Interviewer: The target is a SnoaL-like protein from Actinomycetes, and the binder is a helical minibinder of 81 residues.

Target sequence: MTREYVGSVPDAEWRRILTDFLARADEFRVHMPDGYGELCYGRAAFQALPGVKVRPWSGMRDAIEIVGPLTPAATDLFLRLEVSLESFDTDEKLWDYELVENGTVVLSIGDFHDLMIEVGD

Starting binder sequence: SRPLTLFEVALIFEEVKGKSVFSFEQRLVLFRILQTVKARYAAGRPLTREEIADIARELYRQSDPDLVREAVDLFIEVINQ

Predicted structure:
Amino acid sequence: MTREYVGSVPDAEWRRILTDFLARADEFRVHMPDGYGELCYGRAAFQALPGVKVRPWSGMRDAIEIVGPLTPAATDLFLRLEVSLESFDTDEKLWDYELVENGTVVLSIGDFHDLMIEVGD
Amino acid sequence: SRPLTLFEVALIFEEVKGKSVFSFEQRLVLFRILQTVKARYAAGRPLTREEIADIARELYRQSDPDLVREAVDLFIEVINQ
């Protein structure tokens, strides 16, 4: 697992990186707080995807994880919701998520991509 | 002491997040510290450990201590290692 800082990556380059990982991975895991009501950026859209499971997430107190296959519908949803890496508007970013290939996390995004991406080799 | 690179700053934030299971509010305070630090680096102003700790203390003074104290105290502890 290689770590790279991507907090200053231009949006076009970020979208290319995200698109490449979405094409590699077979599973997504999005993480959201549970204690902020029923609506969180992207929660309803991910829960509506077929074949998803909602379960507790141990990475944060009072948090859930929505897990599902990376179907074309899920891929399109990621690309619609992830508008900008450079924006500080929390209504334009997924807060925390992982993309998984054959059981291995190949992309890990935390804290609105303001920190580091864990990138698989 | 010397200024840190943004990579070194990111590693410190990852270490802090690995030492405790925070609430969303605590994660947001750490995020606001990082945003403030990033703004200085974007302006060409790299920061020492001490200067970053000062930023964390200022945000703590402006925050609800019951919500954020644990996260800020741990951050200051880690940055001073």

Where does the binder sit?

Designer: On a surface of loops and strands, where the target offers nonpolar side chains such as P33, M60 and W95, the acidic D96, D111 and D114, and the basic R61. The binder meets it mainly with helices 1 and 2 and the loop between them. All structures and binding changes here are computed predictions, not measurements. Each mutant is compared with the best design so far, the template.

Interviewer: What happens to binding when the binder carries F24→L?

Designer: Binding is predicted to improve. In helix 2, phenylalanine lies against the target's P33, Y36, M60 and W95, while leucine keeps only P33 and M60. Hydrogen bonds to the target's Y36 and R61 disappear, but helix 1 gains contact with its Y5. The smaller side chain may let the binder settle differently. This mutant becomes the template.

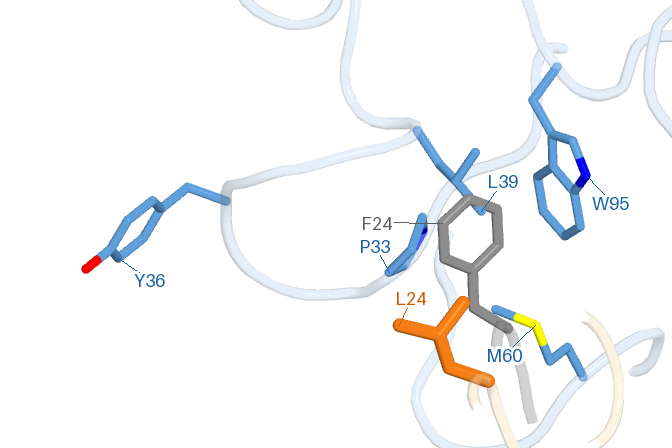
F24→L beside target P33, Y36, L39, M60 and W95, with the old side chain gray, the new one orange and target residues blue. These views use one predicted model apiece and draw its polar contacts as dashes; some don't hold up in repeat predictions, and the text doesn't count them.

Interviewer: What would you expect Q35→R to do to the strength of binding?

Designer: Probably nothing, according to the prediction. This helix 2 glutamine only grazes target F88, whereas arginine rests against it and forms a salt bridge with target D114. The added contacts bring no evident benefit, so the template keeps Q35.

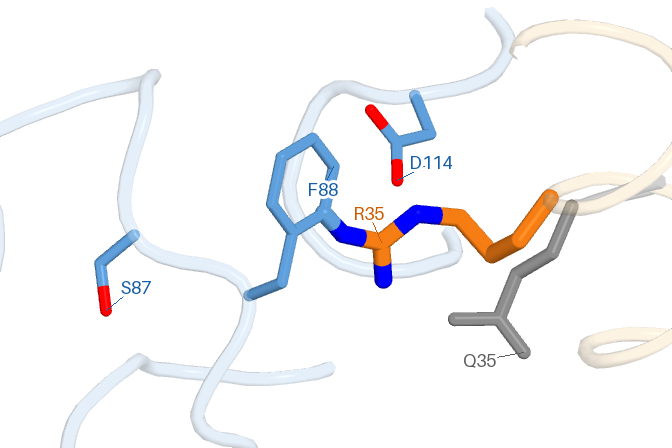
Q35→R near target S87, F88 and D114.

Interviewer: Should L24→Y + R27→Q be considered a gain-of-binding mutant?

Designer: No, it is predicted to lose a great deal of binding. In the template's helix 2, L24 touches target P33 and M60, while R27 lies against M60 and W95 and pairs with the target's D96 and D111. The mutant cannot be placed reliably. Losing the positive charge is a plausible cause, but the bulkier tyrosine may contribute. Neither substitution is kept.

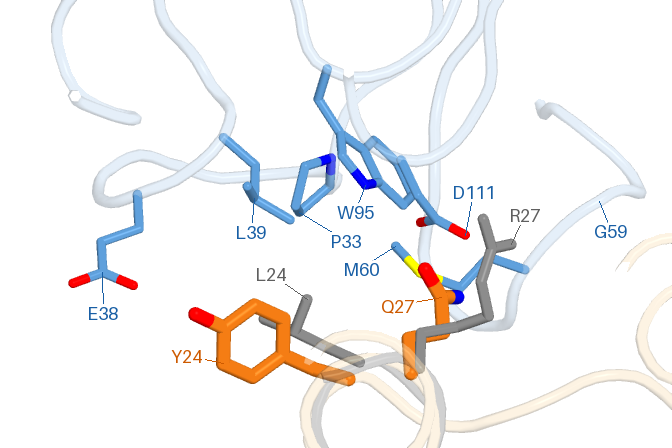
L24→Y + R27→Q laid onto the template's pose, near target P33, M60, W95 and D111.

Interviewer: Does F13→L make the binder bind any better?

Designer: No, predicted binding stays about the same. F13, in helix 1, only brushes target D114, and leucine has no lasting contact. The binder's F7 and L11 also lose touch with target M116, apparently at little cost. The template is unchanged.

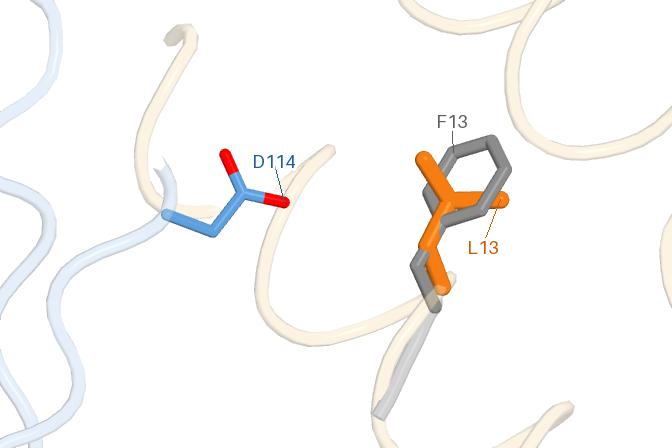
F13→L near target D114.

Interviewer: If we swap in F13→Q + R27→H, does the binder hold on any differently?

Designer: Yes, its predicted hold is far weaker, with no dependable bound arrangement. Since F13 is peripheral, suspicion falls on R27, whose salt bridges a shorter, mostly neutral histidine would struggle to replace. This pair alone cannot assign the blame, and both are dropped.

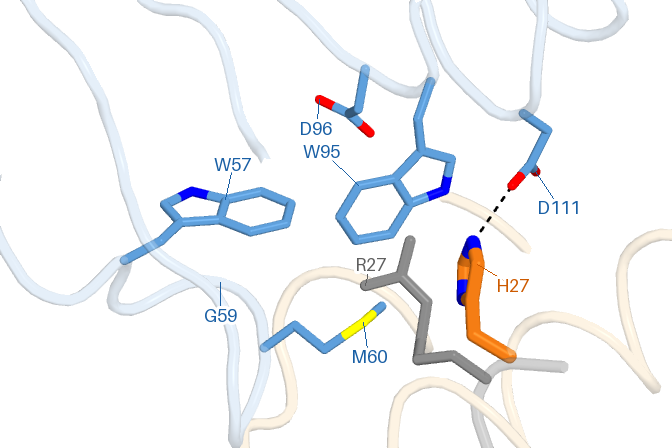
R27→H among target M60, W95, D96 and D111.

Interviewer: What happens to binding with F7→Q + S23→T?

Designer: It is predicted to improve. In helix 1, F7 touches target Y5 and M116, and glutamine keeps only Y5, which the binder's L6 stops touching. In the loop, serine skims target M60 and R61, whereas threonine sits against R61. Its extra methyl group may help, as may a polar residue at position 7, but their effects are not separated. Both enter the template.

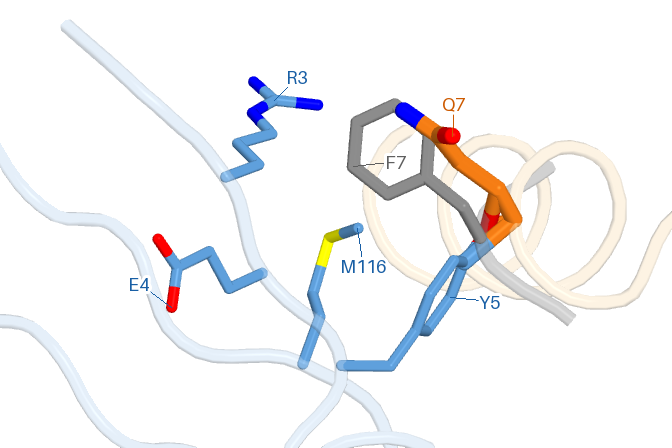
F7→Q near target R3, E4, Y5 and M116.

Interviewer: What would you expect from L11→V + F22→E?

Designer: Much weaker predicted binding. L11 in helix 1 hardly reaches target M116, while F22 in the loop makes a backbone-to-backbone hydrogen bond with target R61. Glutamate might seem suited to a nearby arginine, but the mutant has no trustworthy placement, so contacts cannot show which substitution does the harm. The template stands.

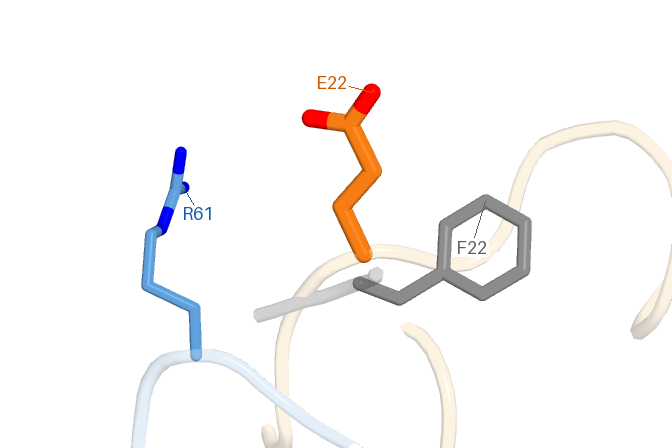
F22→E near target R61.

Interviewer: Does L11→K count as a gain of binding?

Designer: No, it is a predicted loss. Leucine's faint contact with target M116 gives way to lysine against target Y5. The binder's E14 also reaches Y5, and its L28 meets target L39. These added contacts do not explain the decline, and L11 stays.

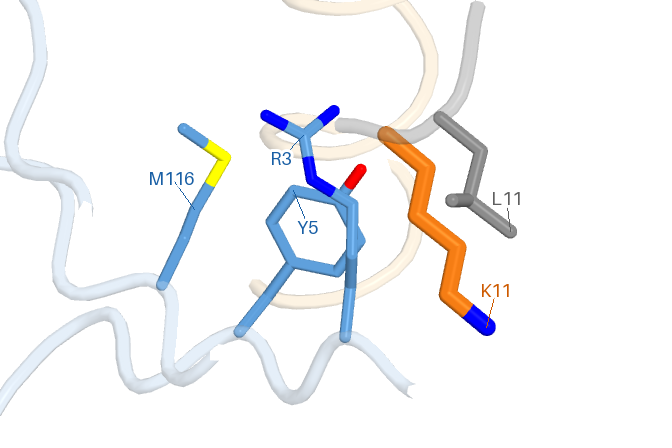
L11→K near target R3, Y5 and M116.

Interviewer: Does Q7→M + R27→I improve binding?

Designer: No, it is predicted to bind far worse, and its position on the target is uncertain. The template's Q7 touches target Y5, while its R27 supplies both packing and charge. Isoleucine is nonpolar and cannot pair with aspartates, which may explain the loss, although methionine's part is unknown. Neither is carried forward.

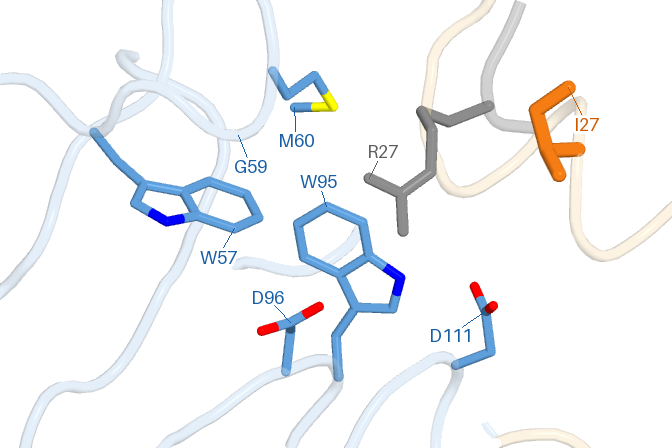
R27→I laid onto the template's pose, among target M60, W95, D96 and D111.

Interviewer: With R27→H alone, does the binder hold on differently?

Designer: Yes, it loses much of its predicted hold. Histidine still lies against target M60 and W95, and adds a hydrogen bond to the backbone of target G59, but the salt bridges to D96 and D111 are gone. With the substitution isolated, arginine's charge and reach look like the features that matter. R27 stays.

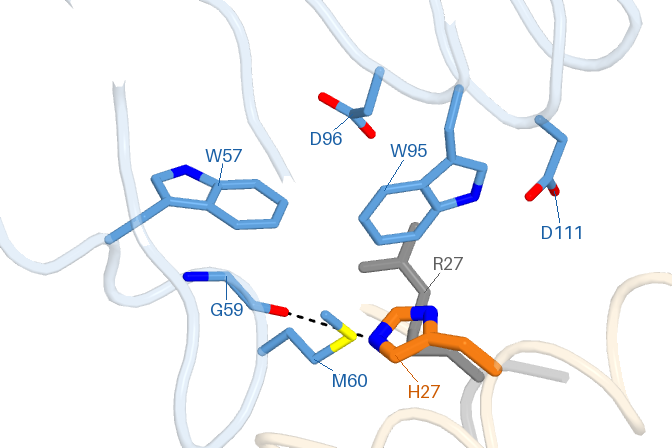
R27→H beside target G59, M60, W95, D96 and D111.

Interviewer: What happens when the binder carries F22→Y?

Designer: Binding is predicted to deteriorate. The loop keeps its backbone hydrogen bond to target R61, so the contacts do not reveal why an added hydroxyl hurts. The template retains phenylalanine.

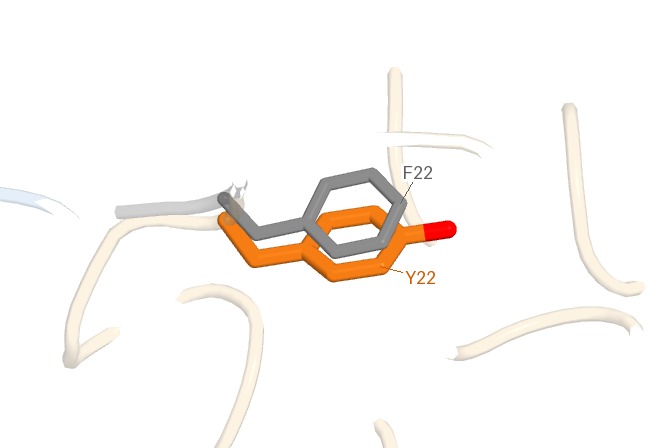
F22→Y, with no target residue close enough to be drawn.

Interviewer: What would you expect L34→P to do to binding?

Designer: Weaken it greatly, going by the prediction. Leucine in helix 2 rests on target L115, while proline finds no stable partner, and contacts shift around target Y5 and G59. Proline lacks the backbone hydrogen a helix needs, so it may distort the helix that also carries R27. It is not kept.

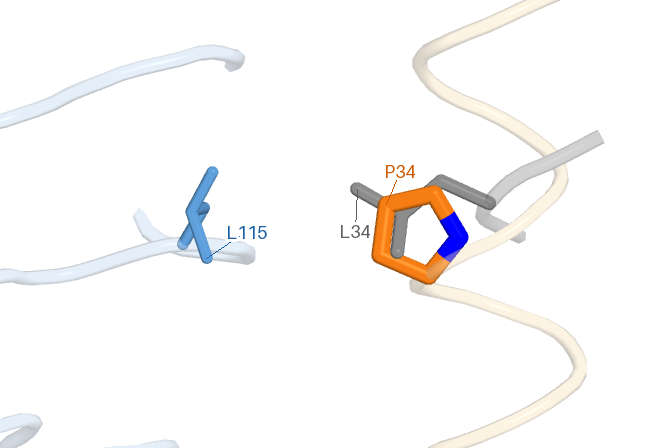
L34→P near target L115.

Interviewer: Is E14→G + F22→M a gain-of-binding mutant?

Designer: No, it is expected to lose binding. E14 in helix 1 lightly touches target L115 and M116, and glycine grazes only L115. Methionine preserves the backbone bond to target R61. Glycine may loosen the helix, or the loop may prefer phenylalanine, but the two cannot be told apart here. The template is unchanged.

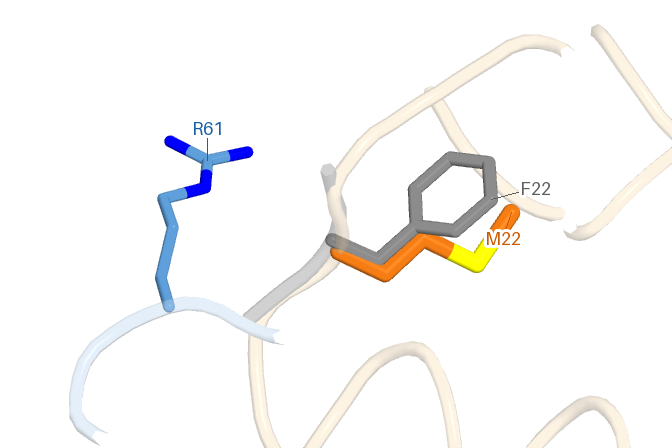
F22→M near target R61.

Interviewer: Does L34→R make it bind better?

Designer: Yes, predicted binding goes up. Position 34 trades nonpolar contact with target L115 for a salt bridge with target D114. Unlike proline, arginine suits a helix, and it complements this acidic patch. Placement seems to matter, since the bridge to D114 from binder position 35 brings no gain. R34 joins the template.

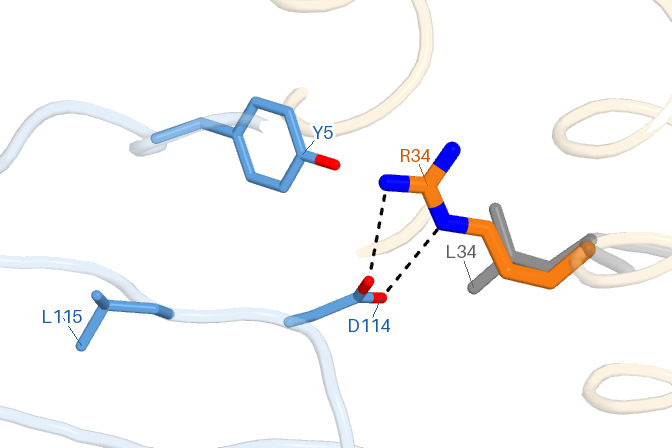
L34→R near target Y5, D114 and L115.

Interviewer: If we swap in L24→G + F31→R, does the hold change?

Designer: Yes, it is predicted to weaken sharply, leaving no reliable bound structure. In this template, L24 nestles against target P33, L39 and M60, and F31, further along helix 2, against target D111 and F112. Glycine removes one nonpolar side chain and arginine replaces the other with a charge. Either could be responsible, and neither is kept.

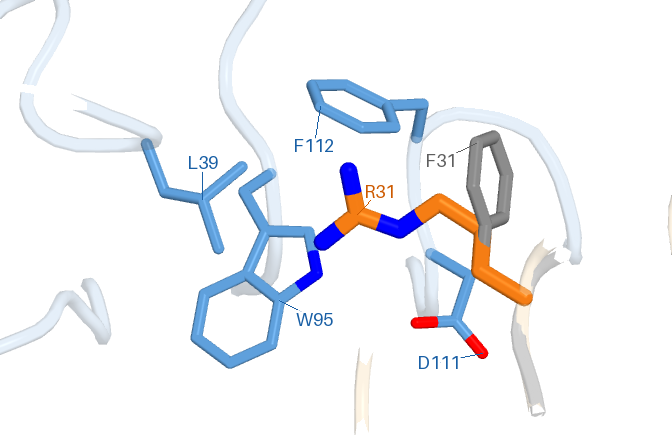
F31→R laid onto the template's pose, near target L39, W95, D111 and F112.

Interviewer: What happens to binding with V72→F?

Designer: It is predicted to stay level. Neither residue at this helix 4 position makes a lasting contact with the target, which fits the lack of effect. V72 stays.

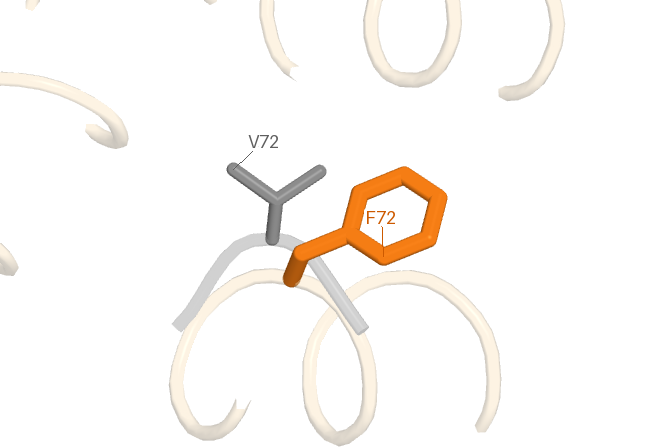
V72→F, with no target residue near enough to be shown.

Interviewer: What would you expect V29→F + F31→L to do to binding?

Designer: Strengthen it, according to the prediction. Both lie in helix 2. Position 29 has no steady contact before or after, and L31 keeps phenylalanine's contacts with target D111 and F112. Nearby, the binder's L28 gains target E38 and L39, and its R27 gains a hydrogen bond to the backbone of target G59. Salt bridges from binder R27 to target D96 and binder K38 to target D114 are lost. The helix may seat better, though neither substitution can take sole credit. Both enter the template.

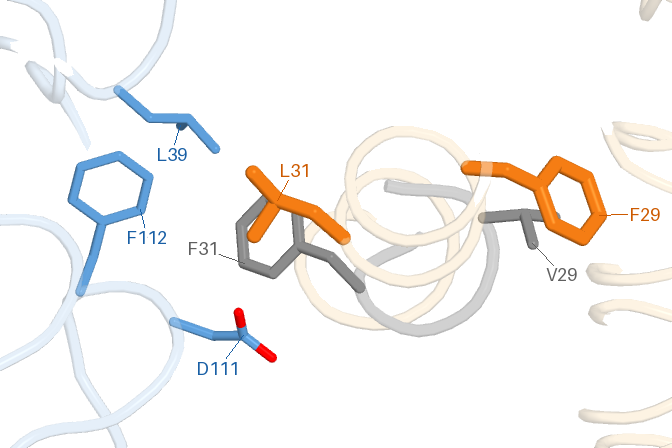
V29→F + F31→L, with target L39, D111 and F112.

Interviewer: Should L31→Y + R34→K be considered a gain?

Designer: No, it is a predicted loss. Tyrosine keeps leucine's partners and adds a hydrogen bond to target H113, while lysine bridges to target D111 as well as D114. But the binder shifts: its K17 loses the salt bridge to D111, its L28 leaves target E38, and its R27 regains target D96 while giving up G59. That rearrangement may cost more than the new bonds return. The template stands.

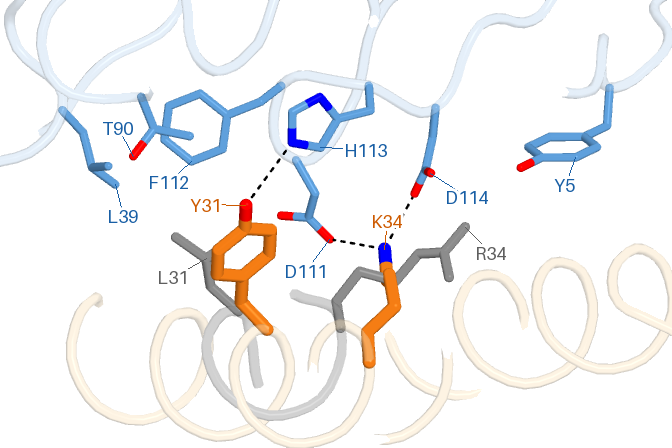
L31→Y + R34→K near target D111, F112, H113 and D114.

Interviewer: Which design comes out best overall?

Designer: The one carrying F7→Q + S23→T + F24→L + V29→F + F31→L + L34→R. It is predicted to bind far better than the starting design, with a confidently modelled interface.

Its sequence: SRPLTLQEVALIFEEVKGKSVFTLEQRLFLLRIRQTVKARYAAGRPLTREEIADIARELYRQSDPDLVREAVDLFIEVINQ

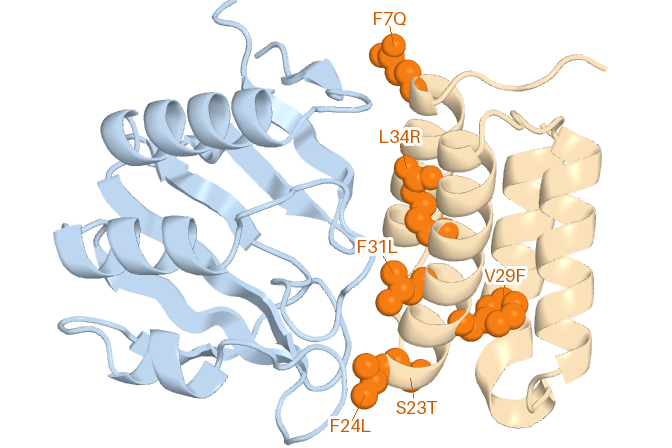
The whole final complex, with the target pale blue, the binder pale orange and side chains that differ from the start as orange spheres.

Interviewer: So what does this target want from a binder?

Designer: The predictions favor well-placed positive charges facing its aspartates. Binder position 27 wants arginine, lying across target M60 and W95 and pairing with D111; every mutant that replaces it fares far worse. The binder's K17 also pairs with D111, and arginine at 34 with D114.

They also favor moderately sized nonpolar side chains along helix 2. Leucine at binder position 24 covers target P33, L39 and M60 and outperforms phenylalanine. Leucine at 28 meets target E38 and L39, and leucine at 31 meets D111 and F112. In the binder's loop, V21 rests on target M60 and R61, and F22, preferred to tyrosine, bonds to R61 through its backbone. The binder's Q7 with T23, and F29 with L31, are supported only as pairs.

They disfavor proline at binder position 34, lysine at 11, and giving up the nonpolar side chains at 24 and 31 together. An extra contact is no guarantee of stronger predicted binding, especially when the rest of the interface moves with it.